User: The target is general secretion pathway protein I from Yersinia aldovae: MYVVNEQLIMVRNLDKKMICYWGADNILTEMKINGVRQSGEWLKGRESMANRQWYWQSKEAISHNEKIGIIIIEVREYEGDVPPCSSLMGYRVIDG

The starting minibinder is: LSRELRDELAYLKLEEIVKTVLRWYGIEYDPDKVDESIEEEYVDGKLGLIADVIPKKNPEQSFRVYVYEEDDRLVAVVYDKKGNESEKLVLNLN

Structure prediction before any mutation:
Amino acid sequence: MYVVNEQLIMVRNLDKKMICYWGADNILTEMKINGVRQSGEWLKGRESMANRQWYWQSKEAISHNEKIGIIIIEVREYEGDVPPCSSLMGYRVIDG
Amino acid sequence: LSRELRDELAYLKLEEIVKTVLRWYGIEYDPDKVDESIEEEYVDGKLGLIADVIPKKNPEQSFRVYVYEEDDRLVAVVYDKKGNESEKLVLNLN
Repeated sequence: MYVVNEQLIMVRNLDKKMICYWGADNILTEMKINGVRQSGEWLKGRESMANRQWYWQSKEAISHNEKIGIIIIEVREYEGDVPPCSSLMGYRVIDG
Repeated sequence: LSRELRDELAYLKLEEIVKTVLRWYGIEYDPDKVDESIEEEYVDGKLGLIADVIPKKNPEQSFRVYVYEEDDRLVAVVYDKKGNESEKLVLNLN
């Protein structure tokens, strides 16, 4: 049972900023896979990470020629945080 | 990425980070005036884009946003009317 305690101690020492970044990166990957092209609206959700609830939101901005989409992810510890704990920008190429 | 798509992406990245800063602080602005103010600028040896923002409700509270790319990050620095740095924001590129 000693291994379980060591893992819990290591997890509790993780920096908030690193947790937020990993969360944003995971959400960005999901958005690239699922595609958010049909909406310019912010999608919102919650995510459990390191035994806490985090708030995320995502939007895609499509270029005028419709060949590039920029995906913006924000992760917050508290819903009203300004600025968010992390913000991540990614892109995808849009095939016709 | 083709050269055309890289140029398009570069403009989108810079435009979106400016919009992100304005959205975070709830600032209404005239986008045509912001677009007209965009210039290349060196700040502390880094070449970037700088834009002037004039809020609709409080025009006397104008500020500048300086955006540059460093490694795999987009960095936005906000300067108040007196030229003092009031905020620095980082978006990671992926």

Where do they meet?

Advisor: The binder's first helix lies across the target's strands, reaching Ile68, Ile70 and Tyr91 near its start and Glu74 and the Val82 to Pro84 loop near its end. The binder's fifth strand runs beside target Ser87 to Met89. Every structure and outcome here comes from computation, with none measured in an assay.

User: What do Glu8Arg and Glu16Met do to the binder?

Advisor: The design ranks far lower. In the parent sequence, Glu8 touches target Ser63 and Asn65, and Glu16 touches Ala61 and Ile72. The variant cannot be placed reliably, so its contacts are unknown and neither substitution can be singled out.

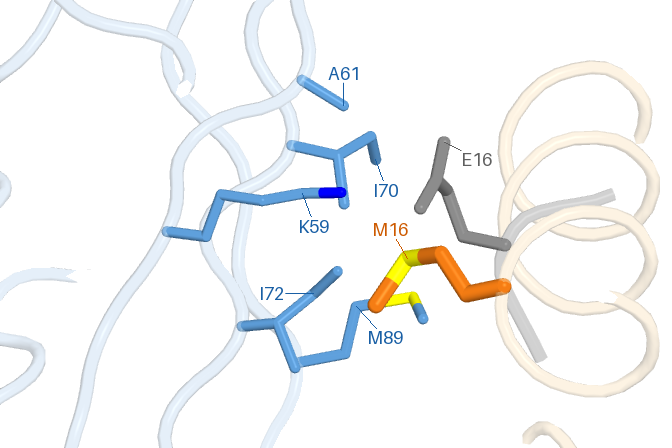
Glu16Met overlaid on the earlier pose near target Lys59, Ala61 and Ile72, with the old side chain gray, the new one orange and target residues blue. Throughout, dashed lines are the polar contacts of just the one model drawn; the text counts only contacts that most of the models share.

User: And Glu16Phe with Asn92Leu?

Advisor: The predicted effect is negative. Both replace polar side chains with hydrophobic ones, Glu16 beside target Ala61 and Ile72, and Asn92 where it touches Leu88 and shares a backbone hydrogen bond with Met89. No dependable pose emerges to show why it suffers.

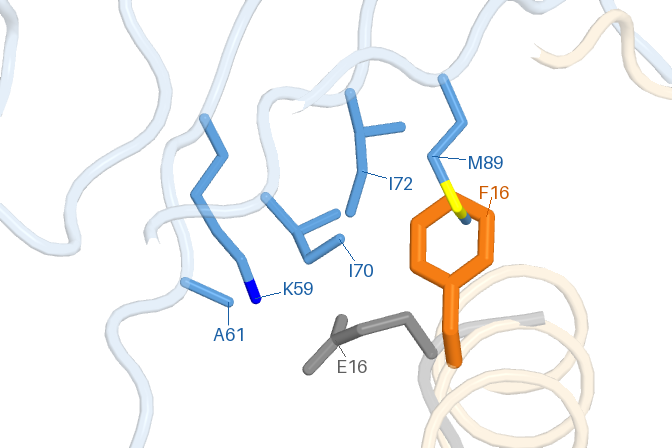
Glu16Phe overlaid on the earlier pose near target Ala61, Ile70 and Ile72.

User: What about Leu1Met?

Advisor: Predicted affinity decreases. Leu1, at the binder's tip, rests against target Tyr91. Methionine is also hydrophobic, though unbranched and more flexible, yet the binding arrangement becomes uncertain and the cause stays unclear.

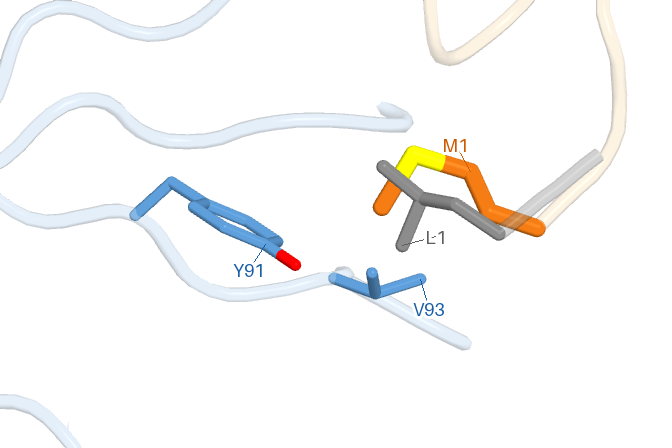
Leu1Met beside target Tyr91 and Val93.

User: How do Ser86Thr and Glu87Ile fare?

Advisor: This design ranks higher and becomes the parent sequence. Neither fifth-strand position holds a consistent target contact before or after, though binder Leu89 now reaches target Ser87. Beta-branched residues such as threonine and isoleucine favor strands, so the pair may steady this edge of the binder.

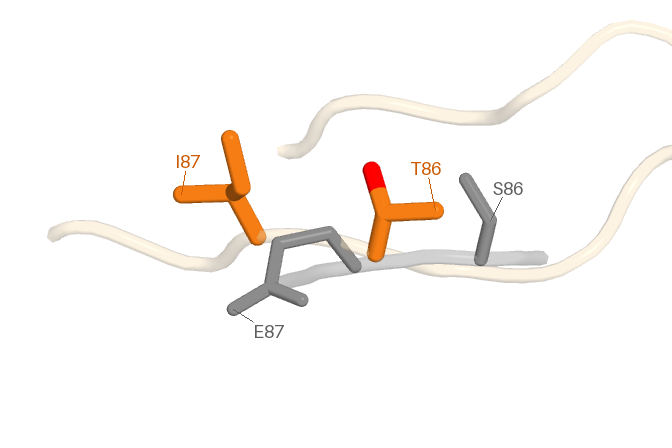
Ser86Thr and Glu87Ile, with the old binder overlaid on the new pose and no target residue close enough to draw.

User: Next, Leu1Met with Leu89Met?

Advisor: Predicted affinity decreases sharply. Leu1 was touching target Ile68 and Tyr91, and Leu89 target Ser87 and Met89, but the variant has no trustworthy placement. Leu1Met is a suspect, given its earlier result.

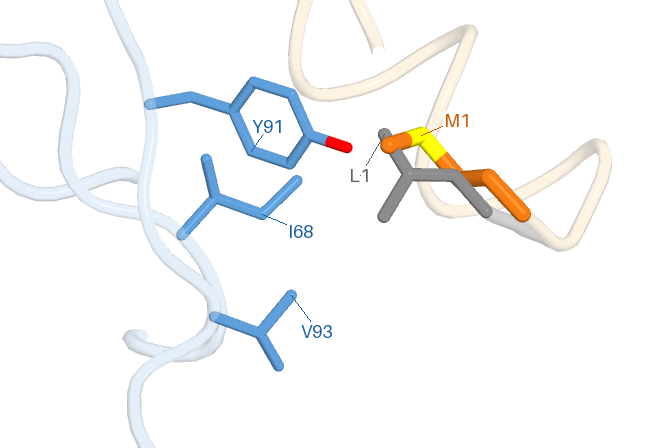
Leu1Met near target Ile68, Tyr91 and Val93.

User: And Leu89Met alone?

Advisor: The predicted effect is positive, and the substitution is carried forward. The binder's new methionine keeps the contacts with target Ser87 and Met89 and adds Leu88, perhaps because its flexible chain fits along the strand. This points to Leu1Met as the liability in the previous pair.

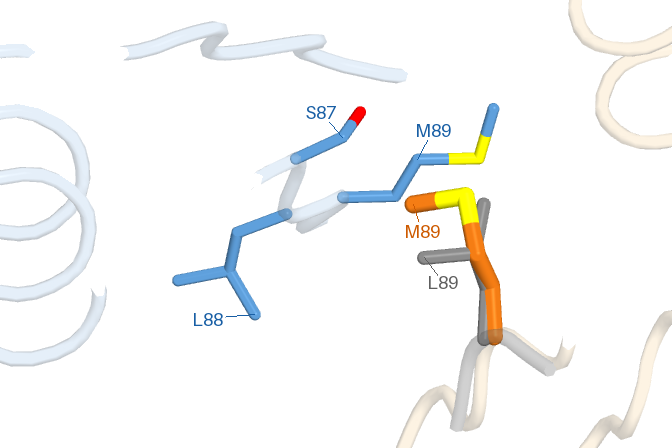
Leu89Met against target Ser87, Leu88 and Met89.

User: What happens with Lys13Ala?

Advisor: The design ranks far higher and is the new parent sequence. Lys13, in the first helix, lay against target Ile70 and Met89, which alanine only grazes. Removing a long, charged side chain from this hydrophobic patch probably lets the helix settle better. Binder Glu16 now reaches target Ile70, and Thr20 reaches Trp42.

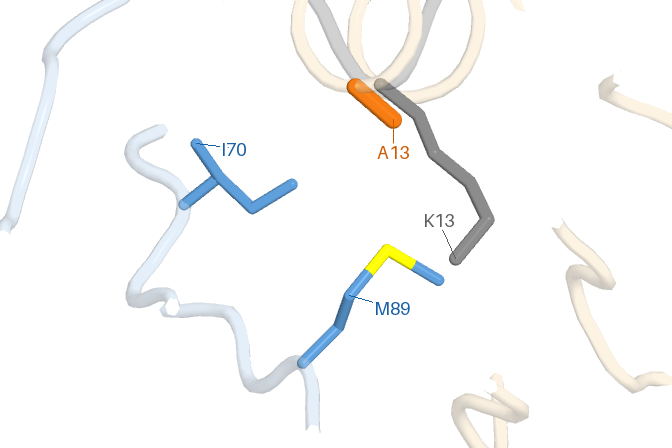
Lys13Ala facing target Ile70 and Met89.

User: How about Leu1Phe with Tyr25Leu?

Advisor: The predicted effect is strongly negative. Phe1 keeps target Ile68 and Tyr91 and adds Val93, but at the helix's far end Leu25 loses tyrosine's contact with Val82. Nearby, binder Thr20 leaves Trp42, and Arg23 loses a hydrogen bond to Gln57. That end may be loosening, though either substitution could be responsible.

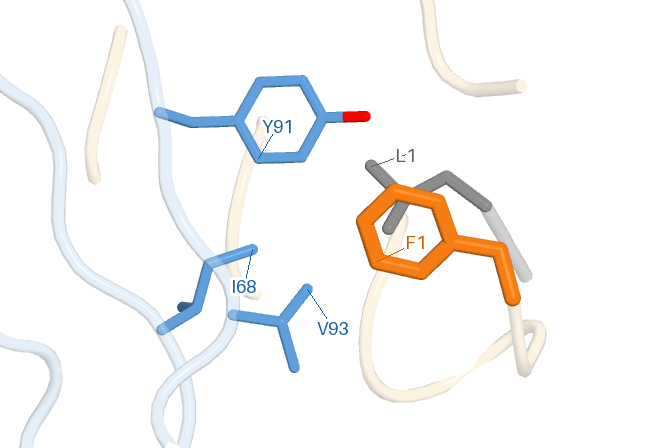
Leu1Phe beside target Ile68, Tyr91 and Val93.

User: And Leu1Arg?

Advisor: It ranks about the same, so the parent sequence stays. Arginine gives up target Ile68 but still lies against Tyr91 and hydrogen bonds to it. The position evidently need not be hydrophobic, which leaves methionine's poor showing unexplained.

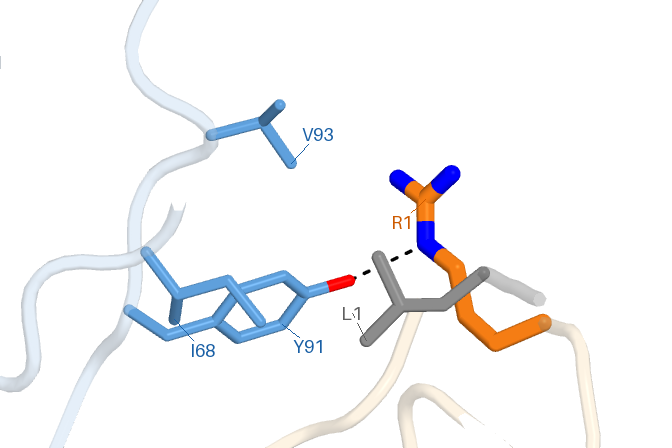
Leu1Arg near target Ile68, Tyr91 and Val93.

User: What does Leu9Tyr do?

Advisor: Predicted affinity is essentially unchanged, and leucine stays. Leu9 sits among target Ile68, Ile70 and Tyr91. Tyrosine loses Ile70 but hydrogen bonds to the backbone of Arg92 and Val93, while binder Leu1 and Leu5 slip off Ile68. The gains and losses seem to cancel.

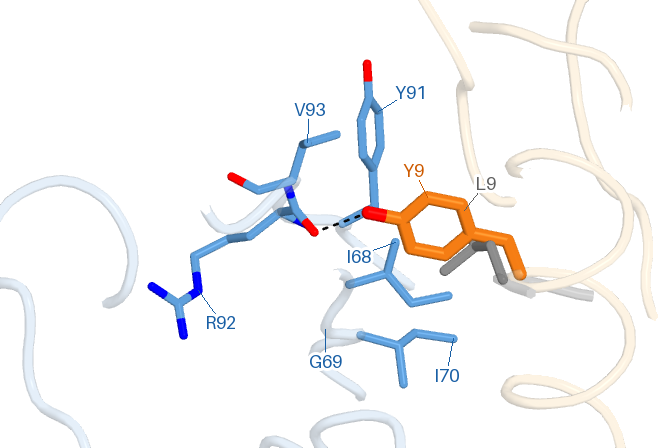
Leu9Tyr among target Ile68, Ile70, Tyr91, Arg92 and Val93.

User: What about Leu5Glu?

Advisor: This design ranks lower. Leu5 touches target Lys67 and Ile68, whereas glutamate keeps only Ile68 and forms no salt bridge with the lysine. Binder Leu1 and Leu9 also lose Ile68, suggesting that the charge disturbs this hydrophobic cluster.

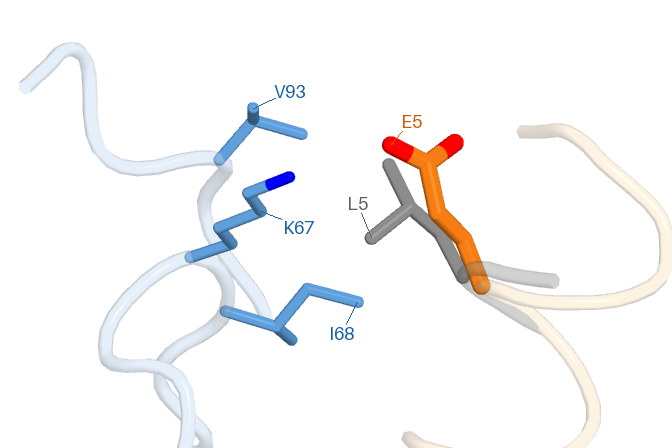
Leu5Glu near target Lys67 and Ile68.

User: And Leu9Glu?

Advisor: Predicted affinity decreases steeply, and the binder has no convincing pose. A carboxylate among target Ile68, Ile70 and Tyr91 would probably be costly to bury, whereas leucine and tyrosine both offer a broad nonpolar surface.

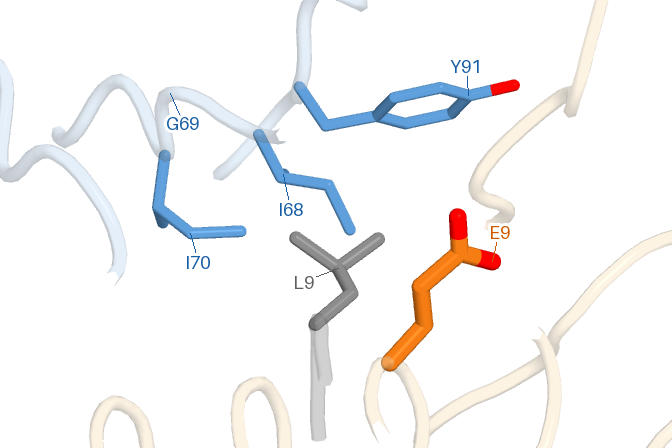
Leu9Glu facing target Ile68, Ile70 and Tyr91.

User: How do Leu5Asp and Met89Leu fare?

Advisor: The predicted effect is negative. Like glutamate, Asp5 keeps only target Ile68, which binder Leu1 and Leu9 again lose. Leu89 touches the same target residues as methionine, but undoes an earlier improvement. Both substitutions may contribute.

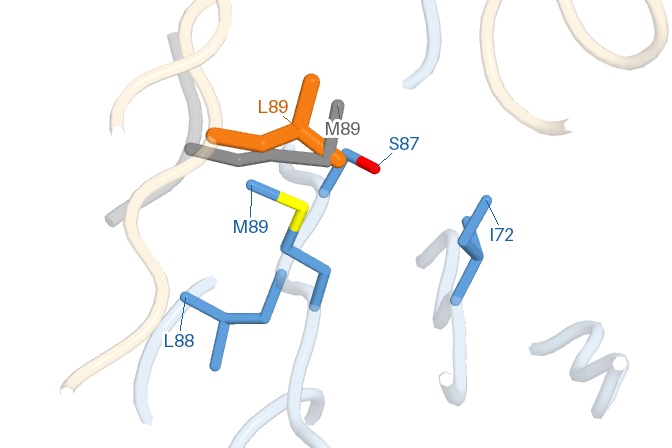
Met89Leu beside target Ser87, Leu88 and Met89.

User: What about Glu16Ile with Met89Trp?

Advisor: The ranking holds about level, and neither is kept. Ile16 trades glutamate's salt bridge with target Lys59 and contact with Ala61 for nonpolar contact with Lys59 and Ile72, retaining Ile70. Trp89 keeps methionine's partners, adds Ile72 and hydrogen bonds to Ser87. Both fit, though one could mask the other's cost.

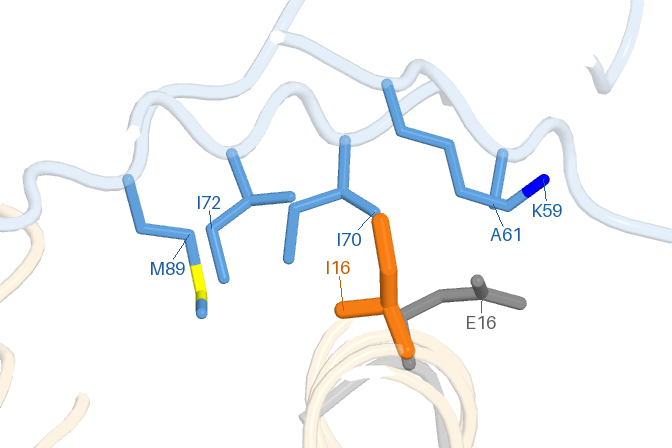
Glu16Ile near target Lys59, Ala61, Ile70 and Ile72.

User: And Glu16Arg with Leu93Tyr?

Advisor: The predicted effect is neutral, leaving the parent sequence in place. Arg16 replaces the salt bridge with a like charge near target Lys59, but its long chain lies against Ile70 and Ile72. Tyr93, in the binder's tail, keeps leucine's backbone hydrogen bond to target Tyr91. The salt bridge appears dispensable, at least in these combinations.

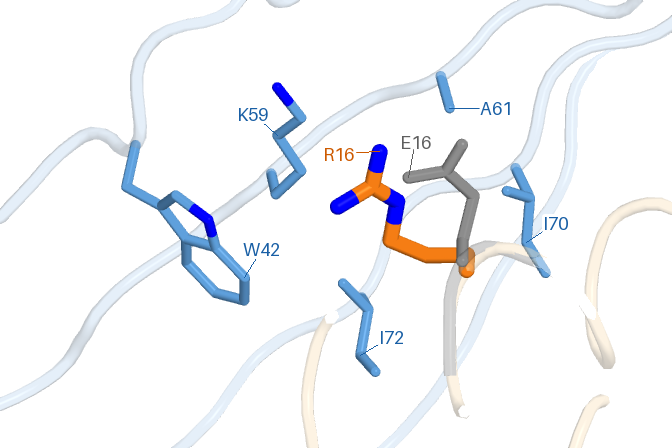
Glu16Arg near target Lys59, Ile70 and Ile72.

User: What follows from Leu12Glu with Trp24Phe?

Advisor: The design ranks much lower. Leu12 spans target Ala61 to Ser63 and Ile68 to Ile70, while glutamate retains only Ser63 and Ile70. Phe24 still meets Val82, Pro83 and Pro84, but lacks the ring NH that lets tryptophan hydrogen bond to Glu74. Either loss could explain the drop.

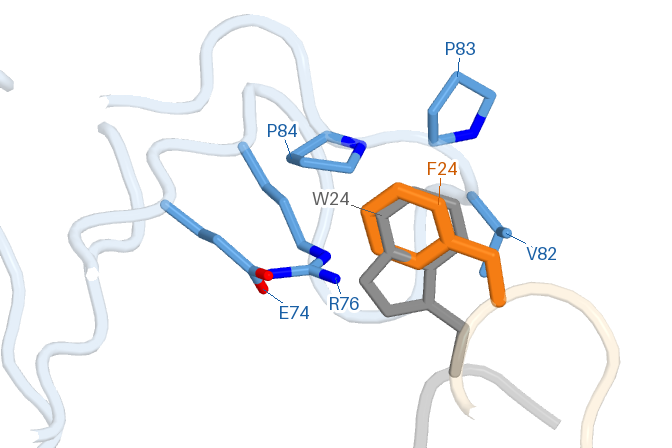
Trp24Phe beside target Glu74, Val82, Pro83 and Pro84.

User: How about Ile17Val with Leu93Tyr?

Advisor: Predicted affinity increases, and both enter the parent sequence. Val17, like isoleucine, only brushes target Ile72 and Met89, and Tyr93 keeps the same backbone bond, so direct contacts explain little. Binder Val90 gains a backbone hydrogen bond with target Met89, but that also appears in neutral designs. Neither substitution is tested alone, so the credit stays with the pair.

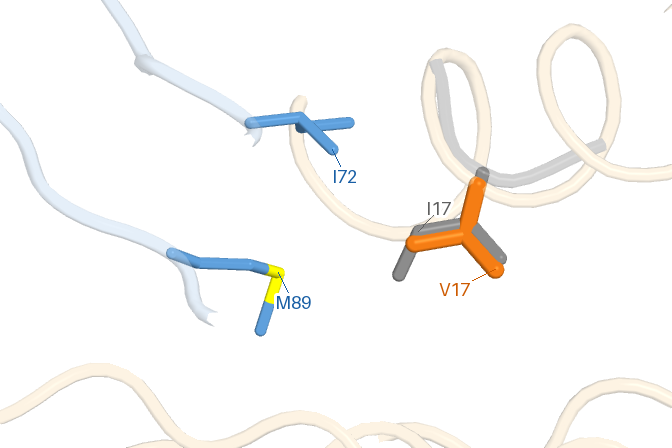
Ile17Val facing target Ile72 and Met89.

User: And Val90Tyr with Leu91Trp?

Advisor: The predicted effect is heavily negative. Tyr90 loses valine's backbone hydrogen bond with target Met89. Trp91 keeps Ile70, Met89 and Gly90 but loses Tyr91, and binder Leu9 comes off Ile70. Two large rings together may crowd the pairing between binder and target strands.

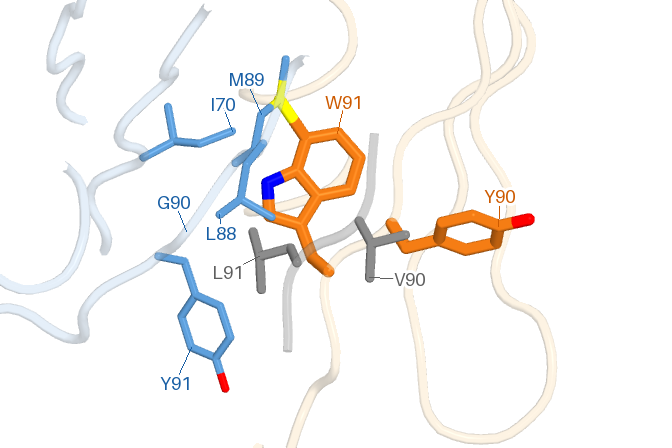
Val90Tyr and Leu91Trp near target Ile70, Met89, Gly90 and Tyr91.

User: Which design is best overall?

Advisor: The one combining Lys13Ala, Ile17Val, Ser86Thr, Glu87Ile, Leu89Met and Leu93Tyr. It ranks far higher than the start and has a confidently predicted interface.

Its sequence is: LSRELRDELAYLALEEVVKTVLRWYGIEYDPDKVDESIEEEYVDGKLGLIADVIPKKNPEQSFRVYVYEEDDRLVAVVYDKKGNETIKMVLNYN

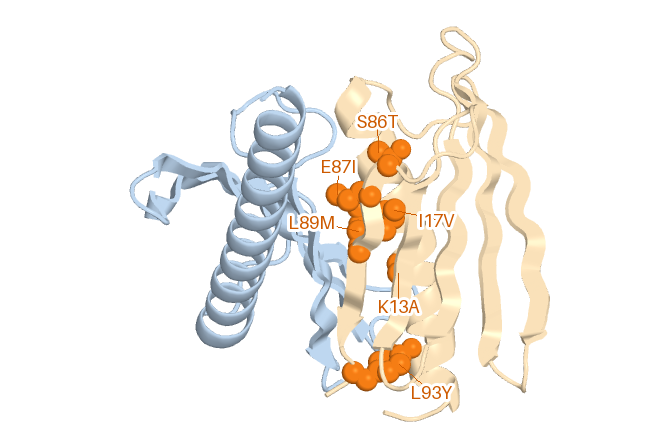
The final complex, with the target pale blue, the binder pale orange and side chains that differ from the start as orange spheres.

User: What does this target want from a binder?

Advisor: The predictions favor a nonpolar helix face over target Ile68, Ile70 and Tyr91, supplied by binder Leu5, Leu9 and Leu12, with a small alanine in place of lysine at 13. Tyrosine also serves at 9. Avoid acidic residues at 5 and 9, probably at 12 too, and methionine at 1. Position 16 appears more tolerant, although Glu16 offers a salt bridge to target Lys59.

At the helix's far end, the favored design keeps Arg23 and Trp24 bonded to target Glu74, with Trp24 and Tyr25 against the Val82 loop, though none is tested alone. Along the binder's strand, the predictions favor the beta-branched pair at 86 and 87, methionine over leucine at 89, and backbone hydrogen bonds to target Met89 and Tyr91. They favor keeping Val90 and Leu91 there and avoiding a pair of bulky aromatics at those positions.